User: The target is a HEAT repeat domain-containing protein from Pseudomonadota.

Target sequence: MSGLYEKAEFALRANDSAAFWAALAGVDAHMTAPLLARLLLEDWHEEHEDIVFELGLIGENCATSAIAQAAQKNFEYLVRWGNLEEFQRKCAYALARIGSGDSKVALELMAQQFDTGVSKYAEEGLRHWAVPVKKRG

Starting nanobody: QVQLQESGGGLVQAGGSLRLSCAASGFTFPIYEMGWYRQAPGKEREFVAAIYWSGVTDYADSVKGRFTISRDNAKNTVYLQMNSLKPEDTAVYYCAASRIRFGVEEFYWGQGTQVTVSS

Structure prediction before any mutation:
Amino acid sequence: MSGLYEKAEFALRANDSAAFWAALAGVDAHMTAPLLARLLLEDWHEEHEDIVFELGLIGENCATSAIAQAAQKNFEYLVRWGNLEEFQRKCAYALARIGSGDSKVALELMAQQFDTGVSKYAEEGLRHWAVPVKKRG
Amino acid sequence: QVQLQESGGGLVQAGGSLRLSCAASGFTFPIYEMGWYRQAPGKEREFVAAIYWSGVTDYADSVKGRFTISRDNAKNTVYLQMNSLKPEDTAVYYCAASRIRFGVEEFYWGQGTQVTVSS
């Protein structure tokens, strides 16, 4: 384990997202996907929408399982601010943007759920497969 | 306290080049979409370029192929390389940081740097 990944692991155990991002600042984004996927599943921060969006842009399949799991979580601050469904939509679009066989299977499984938010956005993600980066208008 | 400080503006002849810099502090720089906007006299502020943590970029059609945005996450700095400048590029250029937080888009703006392109 390199000193770089050791710093990221320490930041995760310390619940310190600023230190976590600082440890990754000089790293190729594709190499950061496994660590960002781990941070995505932590409930002690409020960066889930940012992380899932970036994981979709990075496009590494290793994040697929974490994104699918995150879509099922009821992160307290997202529920409190009434933004949980928008987060679920971002998860579905991130999976569609990754565009792998595994991410398609994850979307198909999510589409079978009897939860109107998650299943609706999974179906939307499958209709827009594979999603390009949205242009700024 | 979020702070964005632009530099590198100035006067240049048409066809010339300038490089703008934006030093950022007071926030977790990597998680913000960083961008450049510009405002010419009597016009609305308009989008120029944006860059994400991942390195993915977006450009206004009017600058594609001429301008290049980059970021150095270790230095908390964003750059705009402007080549083949035209008089219509004359504007105050603003660095911006944006993020969706609690379902609300947050924008932070620098004070701007003047770019003047003479014919």
């Amino acid at each position: 384990m390199s000193g770089l990944y050791e710093k990221a692991e320490f930041a995760l155990r310390a619940n310190d997202s600023a230190a976590f991002w600082a440890a990754l600042a000089g790293v190729d984004a594709h190499m950061t996907a496994p660590l960002l996927a781990r941070l995505l599943l932590e409930d002690w921060h409020e960066e889930h929408e940012d992380i899932v969006f970036e994981l979709g842009l990075i496009g590494e399949n290793c994040a697929t399982s974490a994104i699918a799991q995150a879509a099922q979580k009821n992160f307290e601050y997202l529920v409190r601010w009434g933004n949980l469904e928008e987060f679920q939509r971002k998860c579905a679009y991130a999976l569609a943007r990754i565009g792998s066989g595994d991410s398609k299977v994850a979307l198909e499984l999510m589409a079978q759920q009897f939860d109107t938010g998650v299943s609706k956005y999974a179906e939307e993600g499958l209709r827009h497969w594979a999603v390009p980066v949205k242009k700024r208008g | 306290q979020v702070q964005l400080q632009e530099s590198g503006g100035g006067l240049v002849q048409a066809g010339g080049s300038l490089r703008l810099s934006c030093a950022a502090s007071g926030f977790t720089f990597p998680i913000y979409e960083m961008g450049w906007y510009r405002q010419a006299p009597g016009k609305e502020r308009e989008f120029v370029a944006a860059i994400y943590w991942s390195g993915v970029t977006d450009y206004a059609d009017s600058v594609k192929g001429r301008f290049t945005i980059s970021r150095d996450n270790a230095k908390n700095t964003v750059y705009l390389q402007m080549n083949s400048l035209k008089p219509e590029d004359t504007a105050v250029y603003y660095c911006a940081a944006s993020r969706i937080r609690f379902g609300v888009e947050e924008f932070y703006w620098g004070q701007g740097t003047q770019v003047t392109v003479s014919s």

Advisor: All structures and binding effects here come from computation rather than measurement.

User: Binder Ile100, in CDR3, only grazes target Glu49, Asp50 and Lys90. What does Ile100 to Met do?

Advisor: It is predicted to be tolerated, and the starting design remains the incumbent. Methionine brushes the same charged residues, probably offering them no more than isoleucine does.

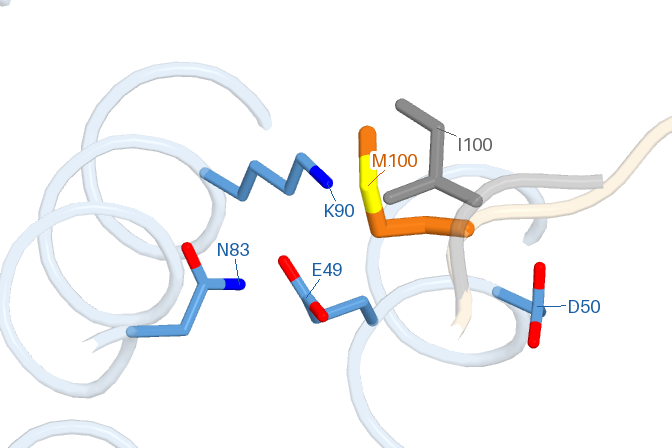
Ile100 to Met, with the old side chain gray, the new one orange, and target Glu49, Asp50 and Lys90 blue. Only one of the repeated predictions is pictured each time, with dashes for its possible hydrogen bonds; the description keeps to bonds found in a majority of the models.

User: What about Ile100 to Glu, beside those same residues?

Advisor: The modelled interaction gets stronger, making this design the incumbent. Glu100 forms a salt bridge with target Lys90, despite lying near negatively charged target Glu86, and binder Ile31 gains contact with target Asp50. This charged patch may prefer a polar side chain.

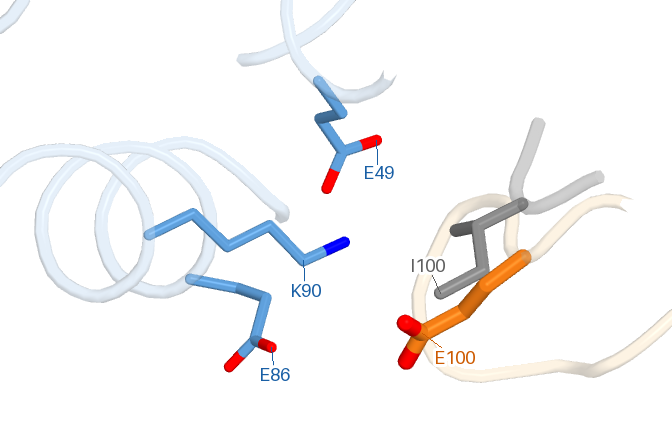
Ile100 to Glu, with target Glu49, Glu86 and Lys90.

User: Binder Glu33 forms salt bridges with target Lys134 and Arg136, while binder Ser54 hydrogen-bonds to target Glu54. How do Glu33 to Met and Ser54 to Pro fare together?

Advisor: They are predicted to be severely damaging, leaving no reliable binding arrangement. Methionine lacks the charge, and proline lacks both a hydroxyl and a backbone NH, so either substitution could be responsible.

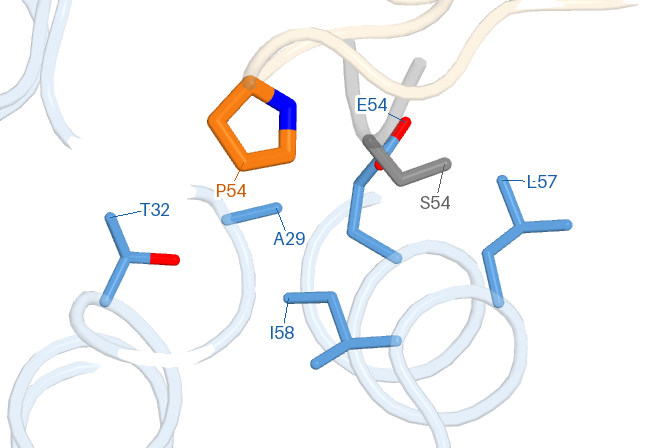
Ser54 to Pro, with target Glu54, Leu57 and Ile58.

User: In CDR2, binder Trp53 contacts target Trp21, Leu24, Ala29, Thr32, Leu36 and Glu54, with a backbone hydrogen bond to the last. What follows from Trp53 to Phe?

Advisor: The substitution is predicted to be advantageous and joins Glu100 in the incumbent. Phenylalanine loses target Leu24 and Leu36 but keeps the rest, including the hydrogen bond. The smaller ring may fit more comfortably against these helices.

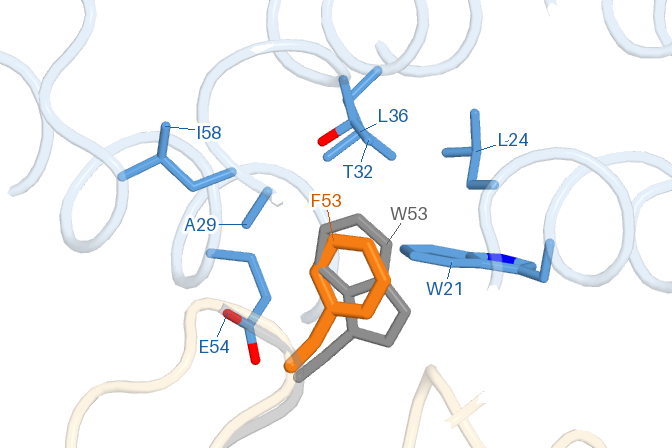
Trp53 to Phe, with target Trp21, Ala29, Thr32 and Glu54.

User: Binder Thr28 touches target Trp21. Binder Tyr52 lies against target Phe53 and Leu57 and hydrogen-bonds to target Arg136. What about Thr28 to Tyr with Tyr52 to Asn?

Advisor: The modelled interaction gets much weaker, and no dependable complex emerges. Losing the ring at 52 or adding bulk at 28 could explain it, but this design cannot separate them.

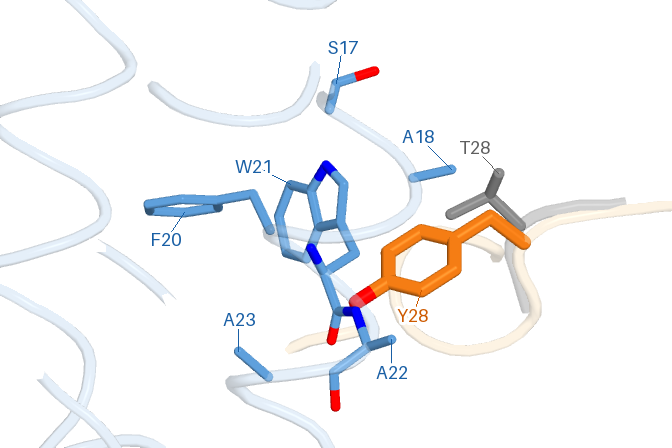
Thr28 to Tyr, overlaid on the earlier pose, with target Ser17, Ala18 and Trp21.

User: Binder Pro30, in CDR1, also rests on target Trp21. What happens with Pro30 to Asn?

Advisor: It is predicted to be damaging. Asparagine keeps that contact and hydrogen-bonds to the Trp21 backbone, while binder Phe53 reaches target Leu24. These contacts do not explain the loss; perhaps proline's rigidity helps shape the loop.

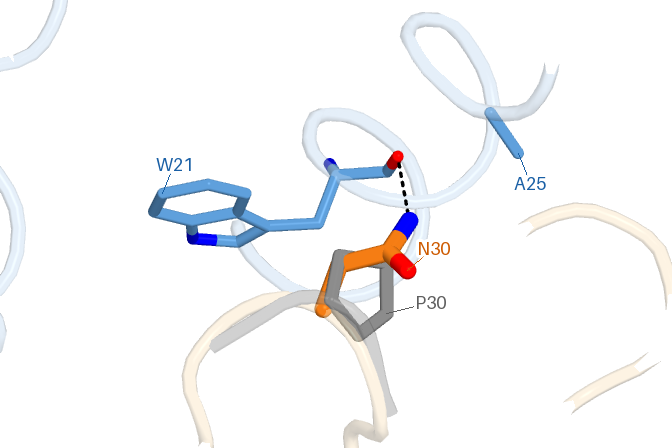
Pro30 to Asn, with target Trp21 and Ala25.

User: And Tyr52 to Ile, replacing the binder ring that meets target Phe53, Leu57 and Arg136?

Advisor: The modelled interaction becomes far weaker. Isoleucine touches target Phe53, Glu54 and Leu57 but loses the Arg136 hydrogen bond. Other contacts rearrange, with binder Thr28 leaving target Trp21, suggesting that tyrosine helps seat the whole binder.

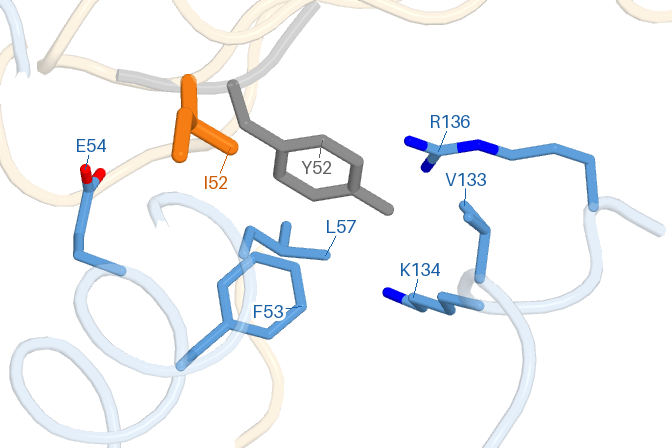
Tyr52 to Ile, with target Phe53, Leu57 and Arg136.

User: Binder Phe53 sits against target Trp21, Ala29, Thr32 and Glu54. How does Phe53 to Asn fare?

Advisor: It is predicted to be highly damaging, with no trustworthy placement of the binder. A small amide probably cannot replace a ring on this largely nonpolar surface.

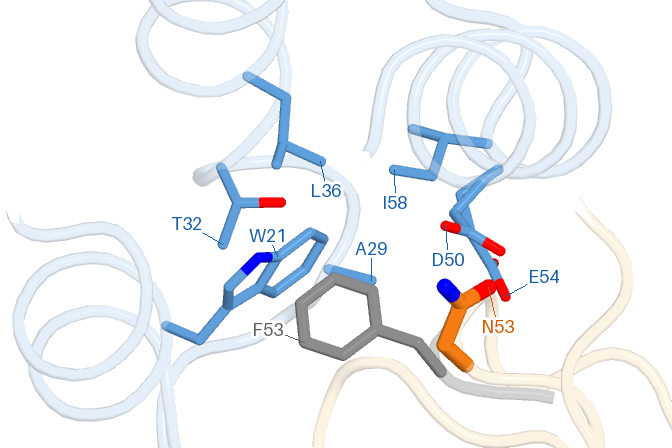
Phe53 to Asn, overlaid on the earlier pose, with target Trp21, Thr32 and Glu54.

User: Binder Ser54 bonds to target Glu54 through its backbone and side chain, and touches target Leu57. What does Ser54 to Ile do?

Advisor: The modelled interaction gets much weaker. Isoleucine contacts target Leu57 and Ile58, but both hydrogen bonds disappear. Hydrophobic contact apparently cannot compensate for them.

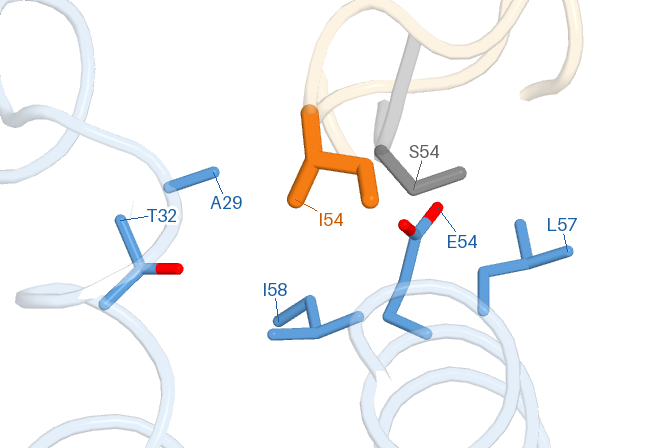
Ser54 to Ile, with target Glu54, Leu57 and Ile58.

User: Binder Arg99 lies against target Asp50 and forms a salt bridge with it. What about Arg99 to Lys?

Advisor: This is predicted to be damaging. Lysine keeps the contact but loses the bridge, possibly because it lacks arginine's reach and broad charged tip.

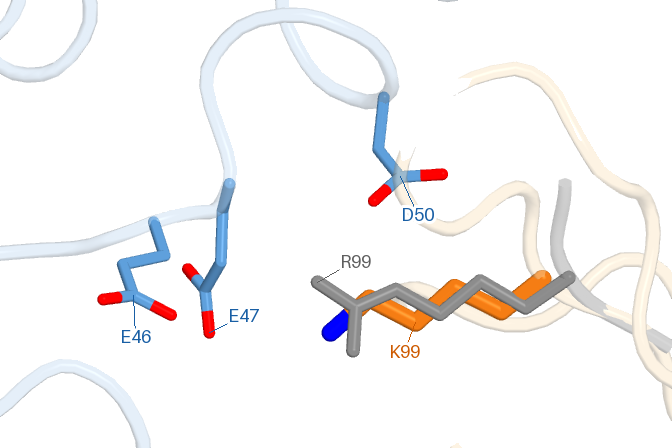
Arg99 to Lys, with target Glu46, Glu47 and Asp50.

User: Binder Val56, in CDR2, touches target Leu57. What comes of Val56 to Glu?

Advisor: A far weaker modelled interaction results, without a convincing bound structure. Placing a charge against leucine probably costs both hydration and hydrophobic contact.

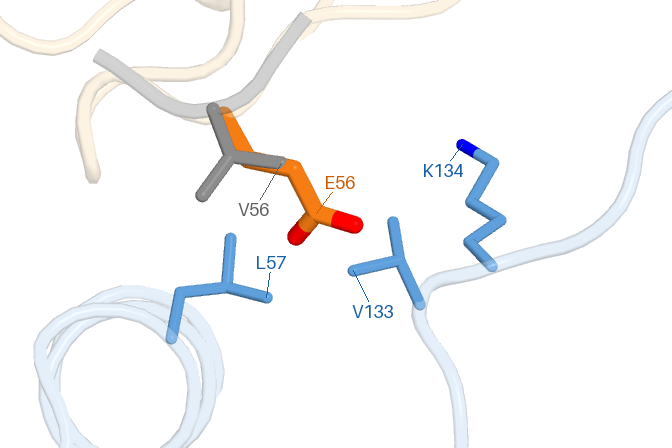
Val56 to Glu, overlaid on the earlier pose, with target Leu57, Val133 and Lys134.

User: Back at the binder ring beside target Trp21, Ala29, Thr32 and Glu54, what does Phe53 to His do?

Advisor: It is predicted to be severely damaging, and the binder's position becomes uncertain. Histidine is aromatic but smaller and more polar than phenylalanine or tryptophan, so the site seems to need a hydrophobic ring.

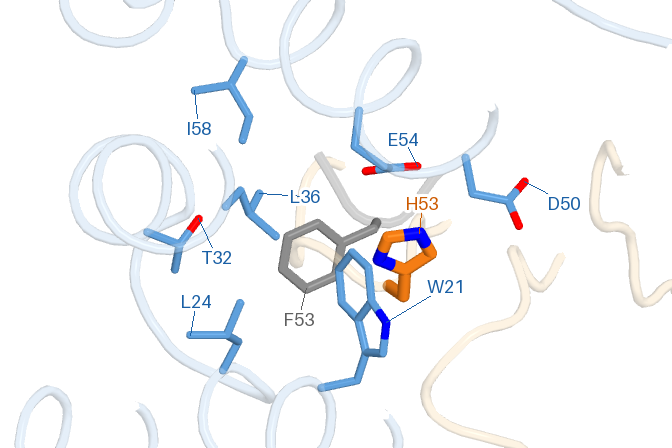
Phe53 to His, with target Trp21, Thr32 and Glu54.

User: Binder Glu100 pairs with target Lys90 near target Glu86. How does Glu100 to Ser compare?

Advisor: It is predicted to be tolerated, and the incumbent keeps glutamate. Serine only skims target Glu49, Asp50 and Lys90. Losing attraction and repulsion together may balance out, or polarity may matter more here than the bridge.

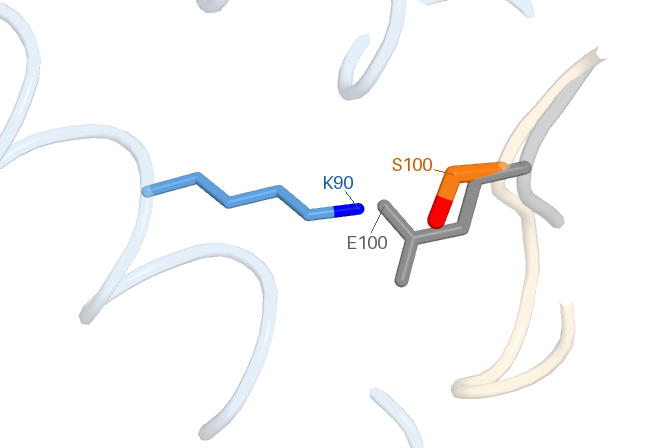
Glu100 to Ser, with target Lys90.

User: What about Tyr52 to Asp, where the binder meets target Phe53, Leu57 and Arg136?

Advisor: The modelled interaction gets drastically weaker, with no reliable complex to inspect. Aspartate could in principle attract arginine, but it is probably too short and too polar to cover the hydrophobic pair.

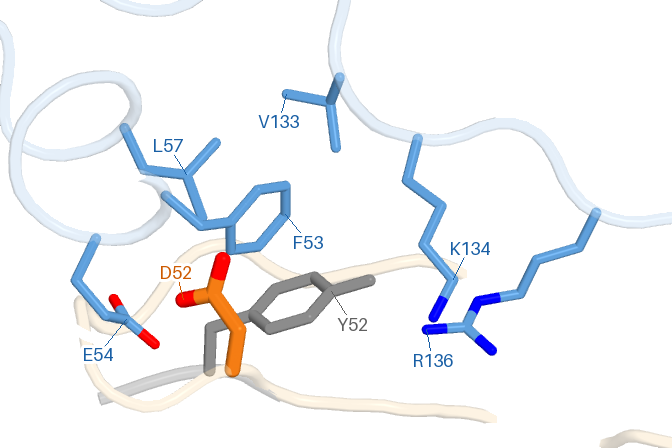
Tyr52 to Asp, overlaid on the earlier pose, with target Phe53, Leu57 and Arg136.

User: Binder Asp58 forms a salt bridge with target Arg136. What happens with Asp58 to Glu?

Advisor: The modelled interaction is essentially unchanged, so Asp58 stays. Glutamate preserves the bridge and adds contact with target Val133, suggesting that either length of acid fits.

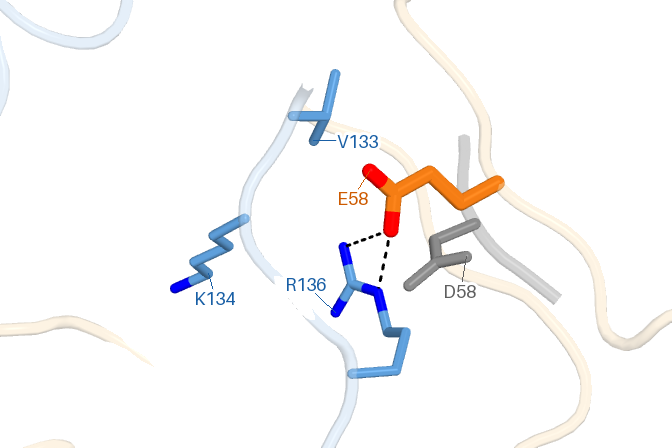
Asp58 to Glu, with target Val133, Lys134 and Arg136.

User: And Ser54 to Asp, at the binder serine that bonds to target Glu54 and touches target Leu57?

Advisor: That is predicted to be very damaging, and no credible binding mode appears. A hydrogen-bond donor gives way to a negative charge, which likely repels target Glu54.

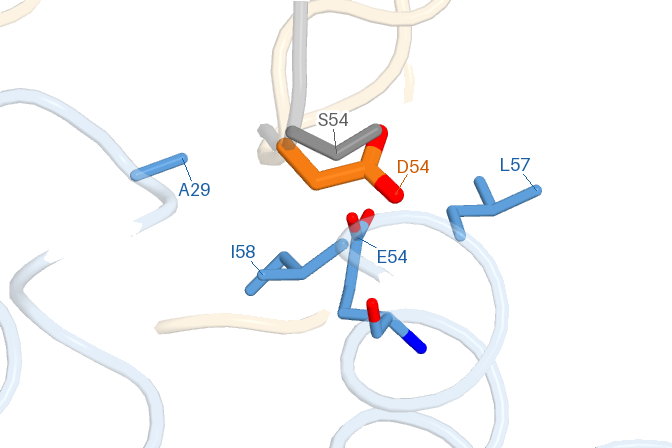
Ser54 to Asp, overlaid on the earlier pose, with target Glu54 and Leu57.

User: Binder Ile31 touches target Trp21, and binder Phe102 lies against target Tyr77, Trp81 and Asn83. What do Ile31 to Leu and Phe102 to Gly do together?

Advisor: The pair is predicted to be advantageous, and both enter the incumbent. Leu31 contacts target Trp21, Glu47 and Asp50, while the Gly102 backbone hydrogen-bonds to target Glu49. Binder Arg101 now touches Glu49 too and bonds to the backbone of target Glu46. Binder Glu100 lies near target Glu49 instead of Glu86. Glycine may let CDR3 settle differently, but neither substitution can be credited alone.

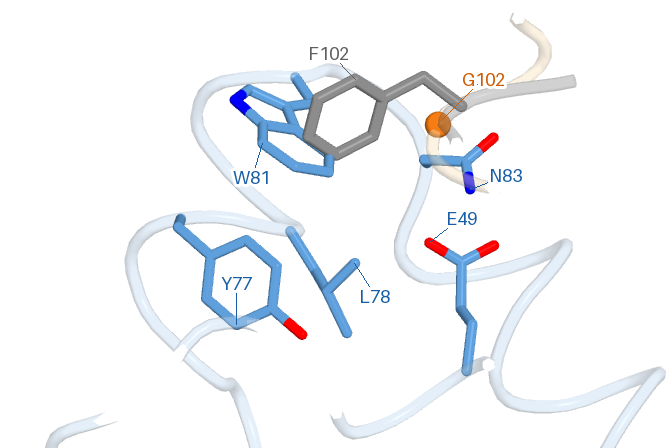
Phe102 to Gly, with target Glu49, Tyr77, Trp81 and Asn83.

User: Binder Thr28 rests against target Trp21. How does Thr28 to Trp fare?

Advisor: The modelled interaction gets weaker, so threonine stays. Tryptophan reaches target Ser17, Ala18 and Glu47 as well as Trp21. However, binder Ser54 trades target Leu57 for Ile58, and binder Arg99 loses its packing against target Asp50. The added bulk may disturb the fit elsewhere.

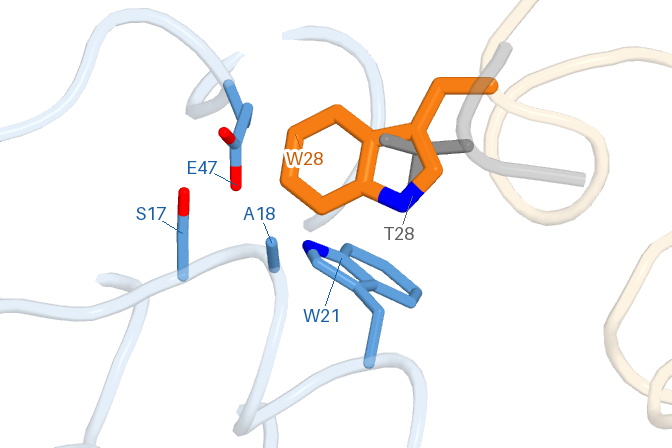
Thr28 to Trp, with target Ser17, Ala18, Trp21 and Glu47.

User: Which design is best overall, and what does this target want from a binder?

Advisor: The best carries Ile31 to Leu, Trp53 to Phe, Ile100 to Glu and Phe102 to Gly. Its modelled interaction is far stronger than the starting design's, and its interface is confidently predicted.

Final sequence: QVQLQESGGGLVQAGGSLRLSCAASGFTFPLYEMGWYRQAPGKEREFVAAIYFSGVTDYADSVKGRFTISRDNAKNTVYLQMNSLKPEDTAVYYCAASRERGGVEEFYWGQGTQVTVSS

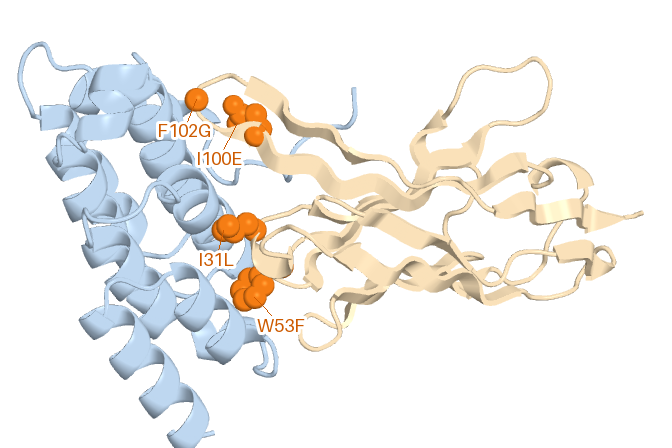
The final complex, with the target pale blue, the binder pale orange and the substituted side chains as orange spheres.

In the binder's CDR2, the predictions favor Tyr52 against target Phe53, Leu57 and Arg136, and a hydrophobic ring at 53, preferably phenylalanine, against target Trp21. They also favor a small hydrogen-bonding Ser54 facing target Glu54, and nonpolar Val56 on target Leu57.

In CDR1, they favor compact Thr28 and Pro30 on target Trp21, with Leu31 supported only alongside Gly102 in CDR3. That loop does best with Arg99 facing target Asp50 and a polar residue at 100 near target Lys90. Binder acids at 33 and 58 complement target Lys134 and Arg136, although neither charge is removed in isolation.

The predictions argue against small polar residues at binder position 53, acids at 52, 54 or 56, and isoleucine at 52 or 54. Less strongly, they disfavor tryptophan at 28, asparagine at 30 and lysine at 99.